The target is a DUF6916 domain-containing protein from an unclassified Brevundimonas, and the sequence here may cover just one domain of it.

Target sequence: MSVESPPMLLQAYHFTPFAGRQWLVDTQPKAITIQLDEVENLRGGMPGGRDPFVLIFSTPWDTLLVEGHYLMRPGQDAEAVSIHLIPTQTAPGPRRKYHAVFN

The site centers on the target loop from W61 to V66, which mixes hydrophobic side chains with the acidic D62. It is flanked by the T27 to I32 stretch and the loop around P94. The binder is an antibody Fv, with its heavy chain (HC) and light chain (LC) each numbered sequentially. Residues without a chain label belong to the target.

Starting Fv: VH: QVQLVESGGGVVQPGRSLRLSCAASGFTFSDSEMHWVRQTTGKGLEWVAIIRLDGSNKYYADSVKGRLTISRDNSKNTLYLQMNSLRVEDTALYYCAREGLIGNYIDTSKTIWGQGTMVTVSS VL: DIQMTQSPSTLSASVGDRVTITCRASQSIDDSLAWYQQKPGKAPNLLIYKASNLKSGVPSRFSGSGSGTEFTLTISSLQPDDFATYYCQQGYEPLTFGQGTRVEIK

A model of the two together, with the target as the first chain:
């Protein structure tokens, strides 16, 4: 088998086709479902660098992902992407929210 | 070996206050998300409040917001519920419960419960 | 609010019977459903989380299935220790419990 490709520089447009769709998170003992709610472009960015963006994910209220890096995939057959999730919801609501910041 | 023991319940008149305590042992208290859940014969089980590991984030059921306050003292392995402006409908058996990490996420379903402490609010 | 309706309210069964308890949500809750067992004078015990995942230490005769709005708890061969009240709980938004199902010895 070939070795894995070098990590590619992820861009907002890699995620926009999946807005509103469910992703799988490689949690133990079993993968859970998370929803990509929004891809938000940010202003600024370094010359020659990536245009910054934020992914907004959500889980059901009963599921709390602590801050960390998670292997996530947009479908069972898709290649996993390492995403740093930071919980951001401070008030009760129907879903728990997380940001992944790409600078 | 894991134990949660509630105390501080009693009979009080409406408008009064009580403080419930939950003493924890047999696990690393500071690594656990903690809950209060109450139970009545008429309404069954009702979630009341949750507190994060460090005590910084607290969440409440709408029925108790502004009146009940959850807190923790990790140095004493103790969870608290301060109950103010008590109403007759707050009459219930109050359980503390521990959530645990399931693999690398937290499921807020309760995994370990205490035996409960009874609060009766009556005129 | 998401309402959780359990059926039946009471069920009489004999040791060895297959027992099925149903829980219905008033709107889709995906797989955010837990099942608890409670015996008189005792705190509830978690059996199943995320609709179908058996908690460690729970006997394999217990199983859960369903997603969306319809969920079942099955006990494949009822044992004397299984006579208890069973509650479902949705965890999709601030938690709501079903009213309970009491499983009694016939």
């Amino acid at each position: 088998m070939s070795v894995e490709s070098p990590p590619m520089l992820l861009q907002a447009y890699h995620f926009t086709p999946f807005a509103g769709r469910q992703w799988l998170v490689d949690t133990q003992p079993k993968a859970i479902t998370i929803q990509l709610d929004e891809v938000e472009n940010l202003r600024g960015g370094m010359p020659g660098g990536r245009d910054p963006f934020v992914l907004i994910f959500s889980t059901p209220w009963d599921t709390l992902l602590v801050e960390g890096h998670y292997l996530m995939r947009p479908g069972q057959d898709a290649e996993a992407v390492s995403i740093h999730l930071i919980p951001t919801q401070t008030a009760p609501g129907p879903r728990r929210k997380y940001h992944a910041v790409f600078n | 070996q894991v134990q949660l023991v509630e105390s501080g319940g009693g009979v009080v008149q409406p408008g009064r206050s009580l403080r419930l305590s939950c003493a924890a042992s047999g696990f690393t208290f500071s690594d656990s998300e903690m809950h209060w859940v109450r139970q009545t014969t008429g309404k069954g089980l009702e979630w009341v409040a949750i507190i994060r590991l460090d005590g910084s984030n607290k969440y409440y059921a709408d029925s108790v917001k502004g009146r009940l306050t959850i807190s923790r003292d990790n140095s004493k392995n103790t969870l608290y519920l301060q109950m103010n402006s008590l109403r007759v409908e707050d009459t219930a058996l109050y359980y503390c419960a521990r959530e645990g990490l399931i693999g690398n996420y937290i499921d807020t379903s309760k995994t370990i419960w205490g035996q409960g402490t009874m609060v009766t609010v009556s005129s | 609010d998401i309402q959780m309706t359990q059926s039946p309210s009471t069920l009489s069964a004999s040791v060895g019977d297959r027992v099925t308890i149903t829980c219905r949500a008033s709107q889709s809750i995906d797989d955010s459903l837990a099942w608890y067992q409670q015996k008189p004078g005792k705190a509830p015990n978690l059996l199943i989380y995320k609709a179908s995942n058996l908690k460690s230490g729970v006997p394999s005769r217990f199983s859960g299935s369903g997603s969306g709005t319809e969920f079942t708890l099955t006990i494949s061969s009822l044992q004397p220790d299984d006579f208890a009240t069973y509650y479902c709980q949705q965890g999709y938004e601030p938690l709501t419990f079903g009213q309970g199902t009491r499983v009694e010895i016939k």

At the outset, HC I50 and LC P94 rest against W61, LC K50 forms a salt bridge with D62, and CDR-H3 and CDR-L3 hydrogen-bond to the central loop's backbone. All structures and binding effects here are model predictions, so experiments might tell a different story.

## Variant 1

The swaps are HC Y59L, HC I102H and LC E93V. Beforehand, HC Y59 grazes P92, HC I102 has no stable partner, and LC E93 lies against P94.

Predicted affinity falls sharply, and the starting design remains the incumbent, meaning the best so far. The model cannot place this variant reliably, so there are no contacts to show which swap is responsible.

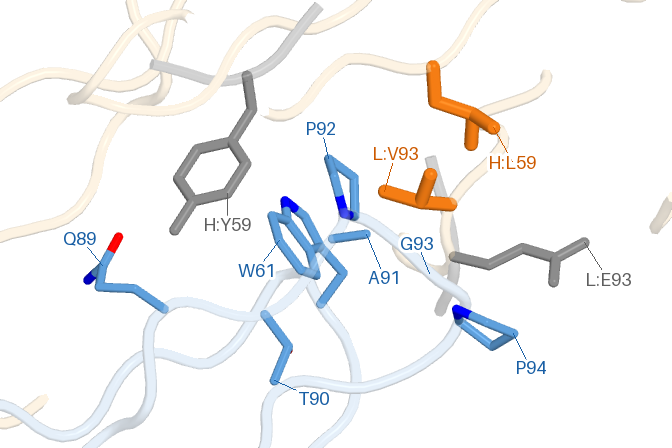
LC E93V and HC Y59L near W61 and Q89 to P94, with old side chains gray, new ones orange and target residues blue. Only one of the repeated predictions is pictured each time, with dashes for its possible hydrogen bonds; only those that persist from model to model count as bonds in the text.

## Variant 2

HC Y59P comes with HC G103A and LC S32N. The tyrosine skims P92, the glycine makes no lasting contact, and the serine hydrogen-bonds to D62.

The calculation strongly disfavors the set and finds no dependable binding mode. Proline may distort the CDR-H2 backbone, or asparagine may fit poorly beside D62, but neither is tested alone.

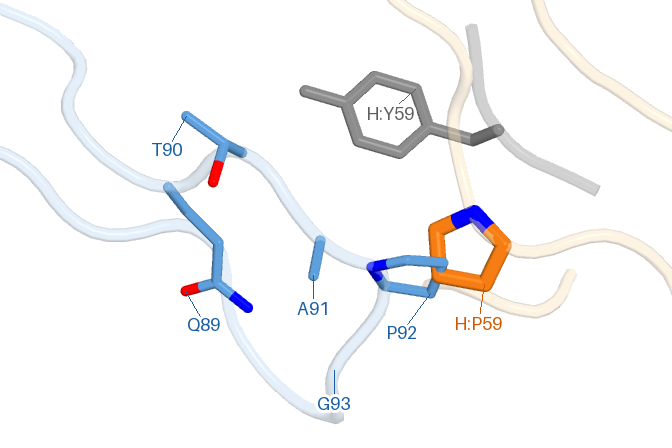
HC Y59P, overlaid on the earlier pose, beside Q89 to G93.

## Variant 3

HC I50E puts a charge in place of a CDR-H2 side chain that leans on W61.

The predicted effect is neutral, and the swap is not kept. Glutamate still touches W61, hydrogen-bonds to it and forms a salt bridge with R96, while HC E33 gains L64 and HC N57 gains Q89. The cost of stripping water from a carboxylate may cancel these gains.

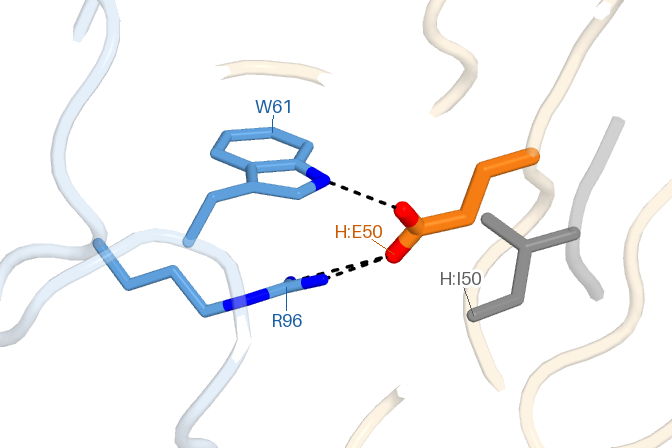
HC I50E with W61 and R96.

## Variant 4

HC I102S changes a CDR-H3 residue that has no regular contact with the target.

Predicted affinity holds level, so the incumbent stays. Serine finds no partner either, which probably explains why a hydrophobic and a polar side chain do equally well in this pose.

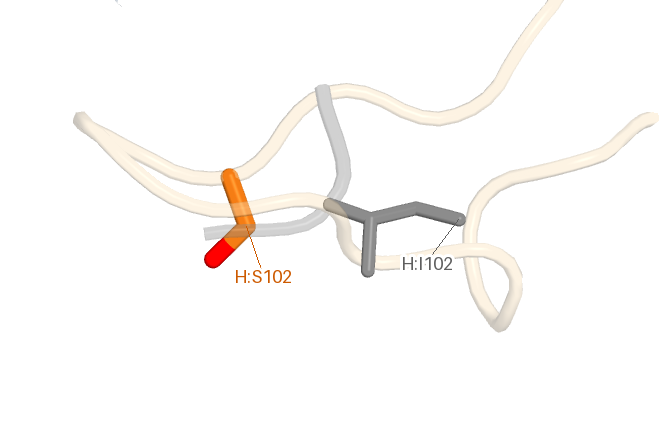
HC I102S, with the old binder overlaid on the new pose and no target residue near enough to draw.

## Variant 5

HC E33K reverses the charge of a CDR-H1 residue that only brushes L64.

By the model, this variant is far less likely to bind, and no trustworthy pose emerges. R96 is nearby, so a plausible reading is that lysine turns attraction into repulsion. A residue can matter even with little direct contact.

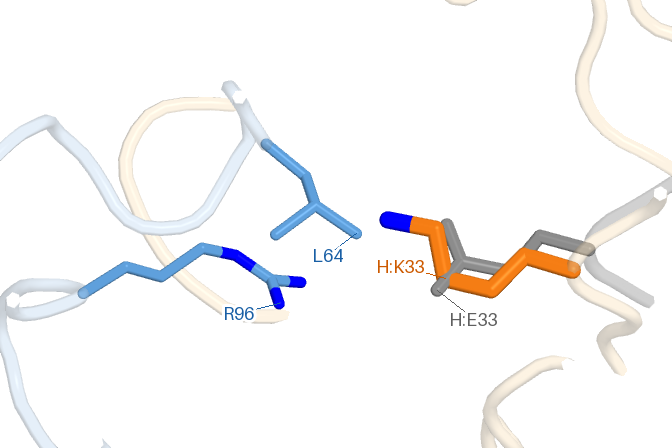
HC E33K, overlaid on the earlier pose, with L64 and R96.

## Variant 6

This one combines HC R52L, HC G103I and HC T108Q. Of the old residues, only the threonine engages the target steadily, touching D62 and hydrogen-bonding to its backbone.

The calculation has no real preference, and nothing carries forward. HC L52 reaches W61, HC I103 takes over V66 from HC I106, and HC N57 bonds to the Q89 backbone. HC Q108 lets go of D62, however, so gains and losses may balance.

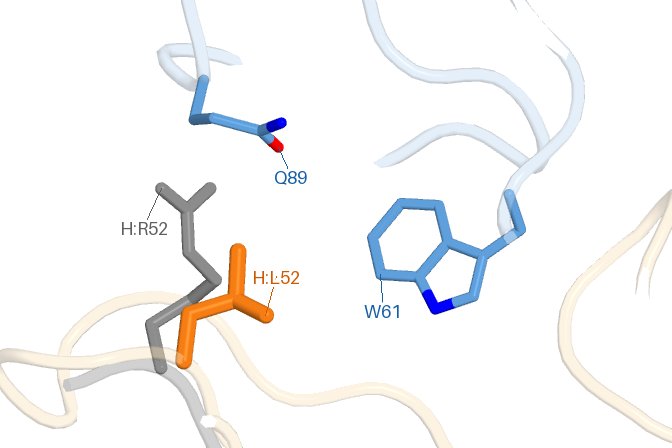
HC R52L near W61 and Q89, with the old binder overlaid on the new pose.

## Variant 7

HC Y59F is joined by LC Y49G and LC G91I. HC Y59 sits at the edge of P92, the framework residue LC Y49 has no consistent target contact, and LC G91 pairs its backbone with those of W61 and D62.

The predicted effect is strongly negative, with no credible pose. Removing a framework aromatic could undermine the neighboring loops, and a beta-branched residue could strain CDR-L3, though the cause stays unresolved.

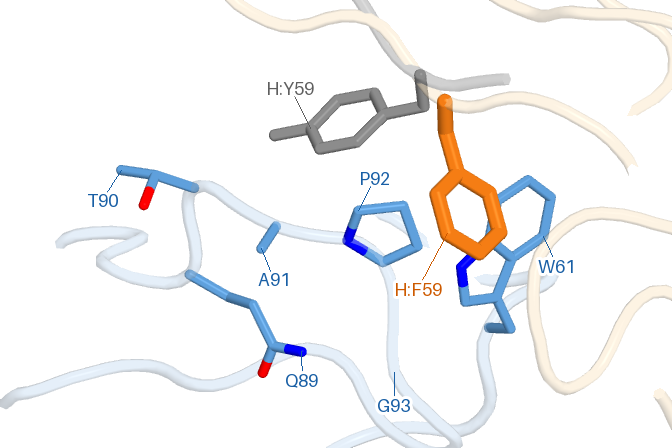
HC Y59F, overlaid on the earlier pose, with W61 and Q89 to G93.

## Variant 8

HC N104Y enlarges a CDR-H3 residue that just reaches Y70.

Predicted affinity rises, making this the incumbent. The tyrosine settles against T27 and L65 and forms a backbone hydrogen bond with L64. HC I106 shifts its packing from L64 and V66 to W61 and D62, where it also gains a backbone bond, and HC T108 stops packing against D62. The benefit likely comes from burying the ring together with this reseating of the loop.

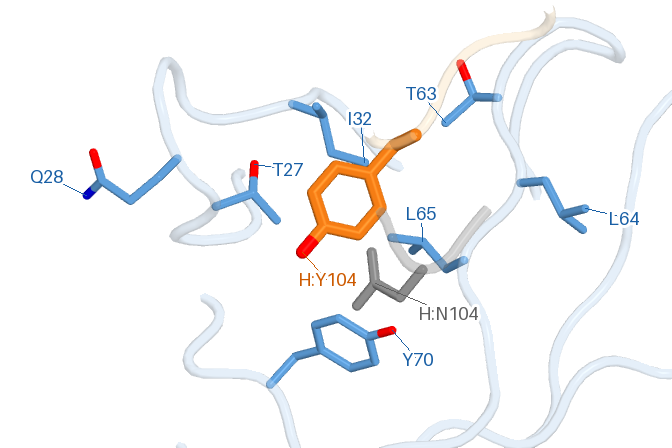
HC N104Y among T27, L64, L65 and Y70, with the old binder overlaid on the new pose.

## Variant 9

LC G91H adds a side chain where glycine bonds to the backbone of W61 and D62.

The swap is heavily disfavored by the calculation. Histidine keeps the D62 bond and presses against that residue, but the W61 bond disappears. Its rigid, polar ring may sit awkwardly here and disturb the backbone pairing, which need not hold for every larger side chain.

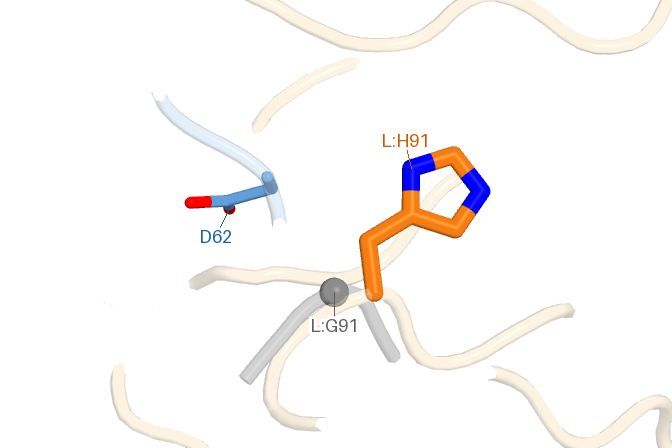
LC G91H beside D62.

## Variant 10

HC R52W and HC E99R arrive with the reversion HC Y104N. In the incumbent, HC R52 sits near the like-charged R96, HC E99 forms a salt bridge with R96, and HC Y104 contacts T27, L64 and L65.

The predicted effect is positive, and all three swaps enter the incumbent. The pose shifts: HC W52 covers L64 and P87, while HC R99 only grazes D62. HC N104 now touches T27 and Y70 and bonds to the backbone of Q28 and V66. HC Y105 gains T27, P29 and L65, although HC I106 leaves W61 and HC L101 leaves L64.

Trading a repulsive charge for aromatic packing plausibly helps, but no swap can be credited alone. Notice how much more the same asparagine does in the new pose.

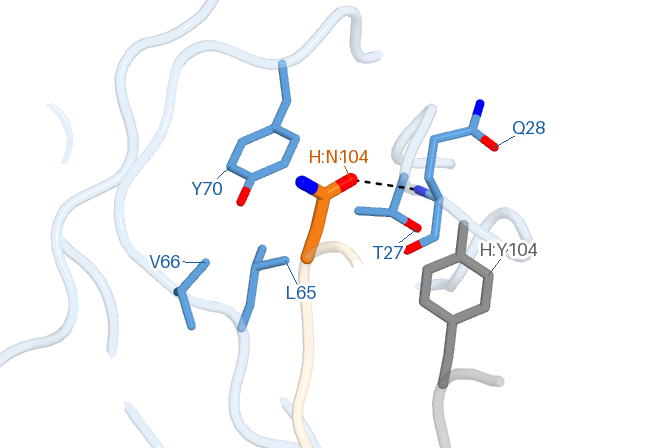
HC Y104N with T27, Q28, V66 and Y70, the old binder overlaid on the new pose.

## Variant 11

The swaps are HC N57E, LC N53D and LC G91L. HC N57 has no settled contact, LC N53 brushes K30, and LC G91 bonds to the backbone of W61 and D62.

By the model, binding is about as likely as before, so the incumbent stands. Leucine preserves the backbone bonds and adds packing against D62, HC E57 meets Q89, and LC D53 stays marginal to K30. LC D31 ends up near the like-charged D62 and LC Y92 loses R95, which may offset the gains.

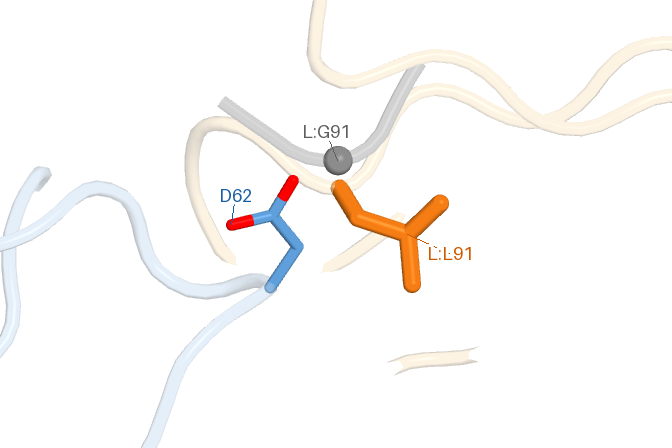
LC G91L next to D62.

## Variant 12

Here LC G91L is paired with HC Y59L and HC K110N. The glycine bonds to W61 and D62, HC Y59 now lies against W61, and HC K110 has no steady partner on the target.

The calculation favors this combination, and it becomes the incumbent. HC L59 maintains the W61 contact and HC N110 remains unengaged. LC L91 packs against D62 and bonds to its backbone, though no longer to that of W61. HC W52 gains T88 and HC L101 gains V66, while LC Y92 again loses R95.

Closer packing overall may explain the result, but the swaps are not separated. The W61 bond appears dispensable here, so its loss is probably not the whole story for histidine in variant 9.

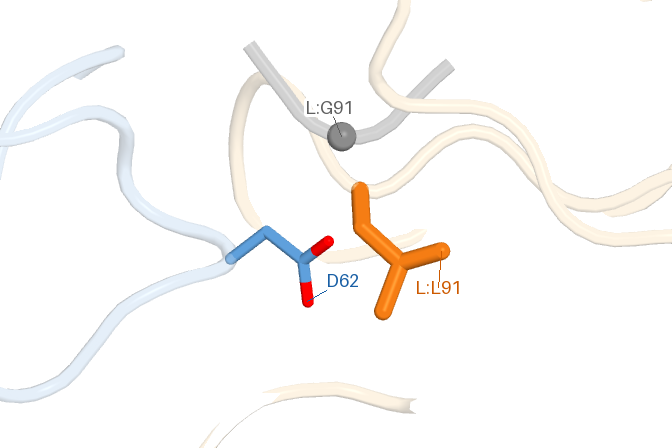
LC G91L shown with D62.

## Variant 13

HC N57Q, HC Y105F and LC L95Y go in together. HC N57 skims Q89 and T90, HC Y105 nestles among T27, Q28, P29, I32, T63 and L65, and LC L95 touches W61.

Predicted affinity falls steeply. Phenylalanine gains K30 but gives up Q28 and T63, and LC Y95 still meets W61. HC Q57 contacts Q89 and bonds to the backbone of T88, which HC W52 loses. The missing hydroxyl at HC 105 or crowding around W61 could be responsible.

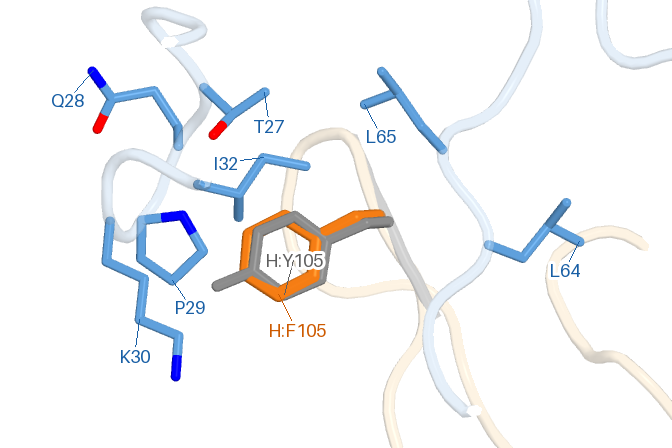
HC Y105F among T27 to K30, I32, L64 and L65.

## Variant 14

This variant carries HC N104T, LC E93S and LC L95V. The asparagine links the backbones of Q28 and V66 while touching T27 and Y70, the glutamate rests on P94, and the leucine on W61.

The model makes binding much less likely. Threonine holds V66 and Y70 but releases T27 and Q28, and valine falls short of W61. Serine keeps P94 and adds a bond to the G93 backbone. Packing also thins at HC W52, HC L101 and HC Y105, so scattered losses probably outweigh the new bonding.

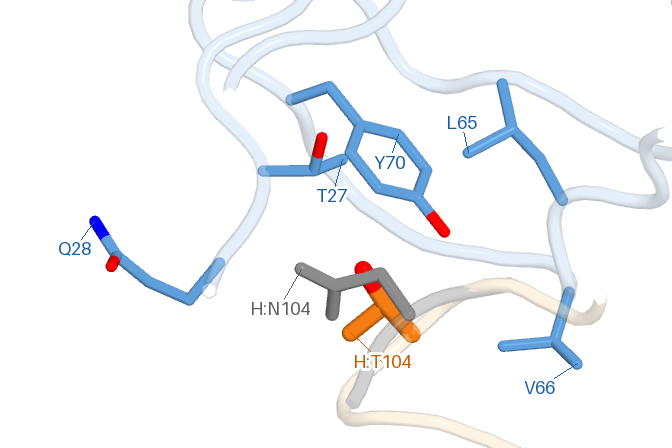
HC N104T with T27, Q28, L65, V66 and Y70.

## Variant 15

The swaps are HC G103N, LC Y92I and LC P94Y. HC G103 lightly touches Q28, LC Y92 grazes W61 and the target's P94, and LC P94 sits against W61.

The predicted effect is large and negative, although every new residue makes contacts. HC N103 bonds to Q28, LC I92 engages P60 and W61, and LC Y94 spans W61, G93 and P94. Meanwhile HC N104 loses its backbone pairing with Q28, HC I102 loses P29 and HC W52 loses T88. The contacts do not readily explain the drop; replacing glycine and proline may cost loop shape.

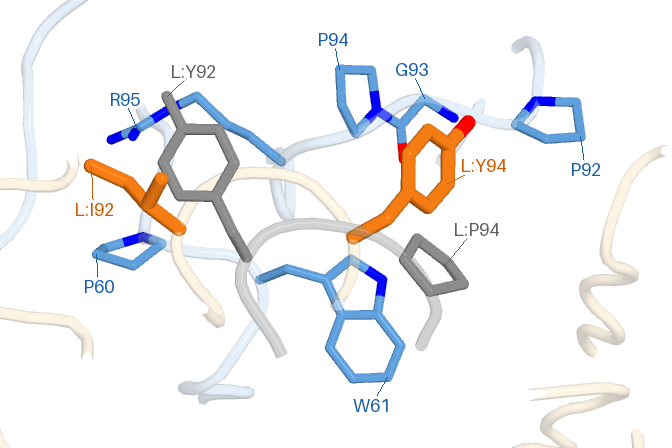
LC P94Y and LC Y92I with P60, W61 and P92 to R95.

## Variant 16

HC S56Y, HC L101F and HC Y105W all add bulk. The serine brushes Q89, the leucine touches V66, and the tyrosine lies between the T27 to I32 stretch and T63 and L65.

The calculation disfavors them by a wide margin. Tryptophan retains only I32 and T63, HC F101 stays on V66, and HC Y56 finds no partner. HC W52 also loses P87 and T88. A likely contributor is that the indole cannot seat where tyrosine does.

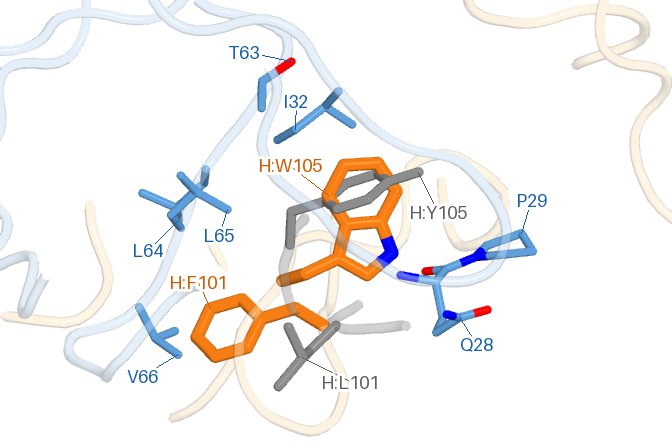
HC Y105W and HC L101F with Q28, P29, I32 and T63 to V66.

## Variant 17

The reversion HC L59Y accompanies HC I102L and LC P94I. HC L59 and LC P94 both contact W61, and HC I102 now rests on P29.

There is a large fall in predicted affinity. HC Y59 and LC I94 keep W61, and the latter adds packing and a backbone bond with the target's P94. HC L102 loses P29. That loss or a looser CDR-L3 without proline may matter, but the contacts alone hardly account for the size.

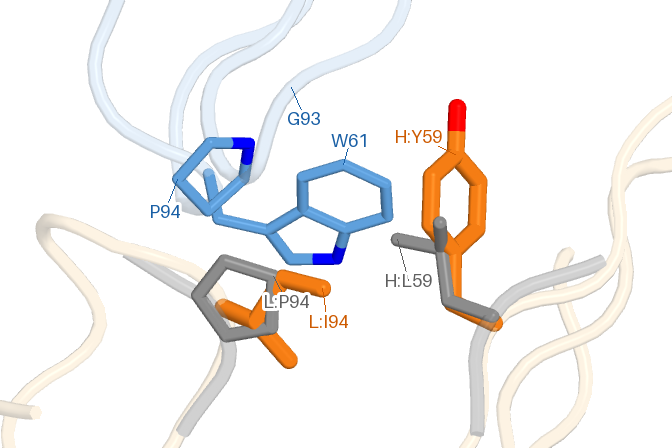
HC L59Y and LC P94I with W61, G93 and P94, the old binder overlaid on the new pose.

## Variant 18

HC N57E is combined with HC R99S and HC D107L. HC N57 skirts Q89 and T90, and HC D107 skirts D62 and T63. HC R99, although close to R96, holds D62 through a salt bridge and a hydrogen bond to its backbone.

This variant is far less likely to bind, by the model. Serine makes no lasting contact, HC E57 lies along Q89 and T90, and HC L107 hardly reaches D62. HC I106 and HC T108 gain contacts, but HC W52 loses L64, HC L101 loses V66, and HC N104 loses its backbone pairing with Q28. Since HC N57E also appears in the neutral variant 11, suspicion falls on the CDR-H3 swaps, especially the lost arginine.

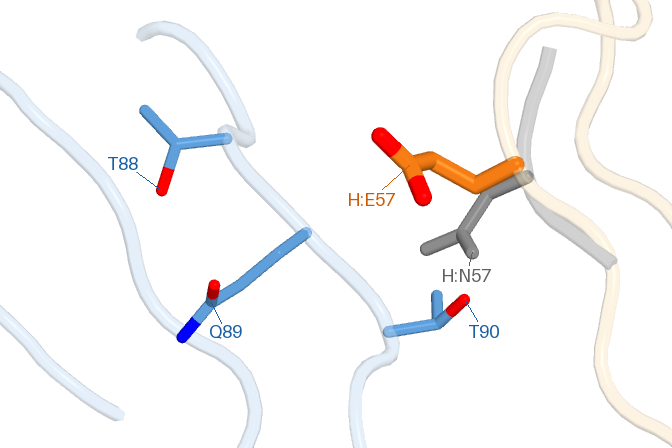
HC N57E beside T88, Q89 and T90.

## What the predictions favor

The best design is variant 12, whose predicted affinity is far above that of the start. It carries HC R52W, HC Y59L, HC E99R, HC K110N and LC G91L, and its interface is modelled with confidence.

Final Fv: VH: QVQLVESGGGVVQPGRSLRLSCAASGFTFSDSEMHWVRQTTGKGLEWVAIIWLDGSNKLYADSVKGRLTISRDNSKNTLYLQMNSLRVEDTALYYCARRGLIGNYIDTSNTIWGQGTMVTVSS VL: DIQMTQSPSTLSASVGDRVTITCRASQSIDDSLAWYQQKPGKAPNLLIYKASNLKSGVPSRFSGSGSGTEFTLTISSLQPDDFATYYCQQLYEPLTFGQGTRVEIK

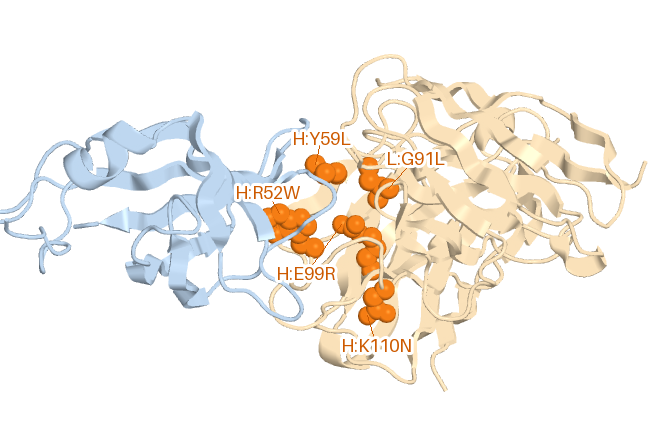
The whole final complex, with the target pale blue, the binder pale orange and side chains that differ from the start as orange spheres.

The predictions favor hydrophobic cover for the central loop. HC I50, HC L59, LC P94 and LC L95 surround W61, the large aromatic HC W52 spans L64, P87 and T88, and HC I106 and HC L101 cover L64 and V66. Charges work as matched pairs, with HC E33 opposite R96 and HC R99 opposite D62, which also bonds to HC T108 and the LC L91 backbone. In the final pose, the calculation prefers asparagine at HC 104 to link Q28 and V66, and tyrosine at HC 105 to pack between the T27 stretch and the central loop.

The clearest things to avoid are lysine at HC 33 and histidine at LC 91, each disfavored as a single swap. Combined swaps argue more tentatively against resizing HC Y105 or LC L95, replacing the proline at LC 94, or removing HC R99. Extra contacts at the rim bring no predicted benefit in the variants that disturb these central positions.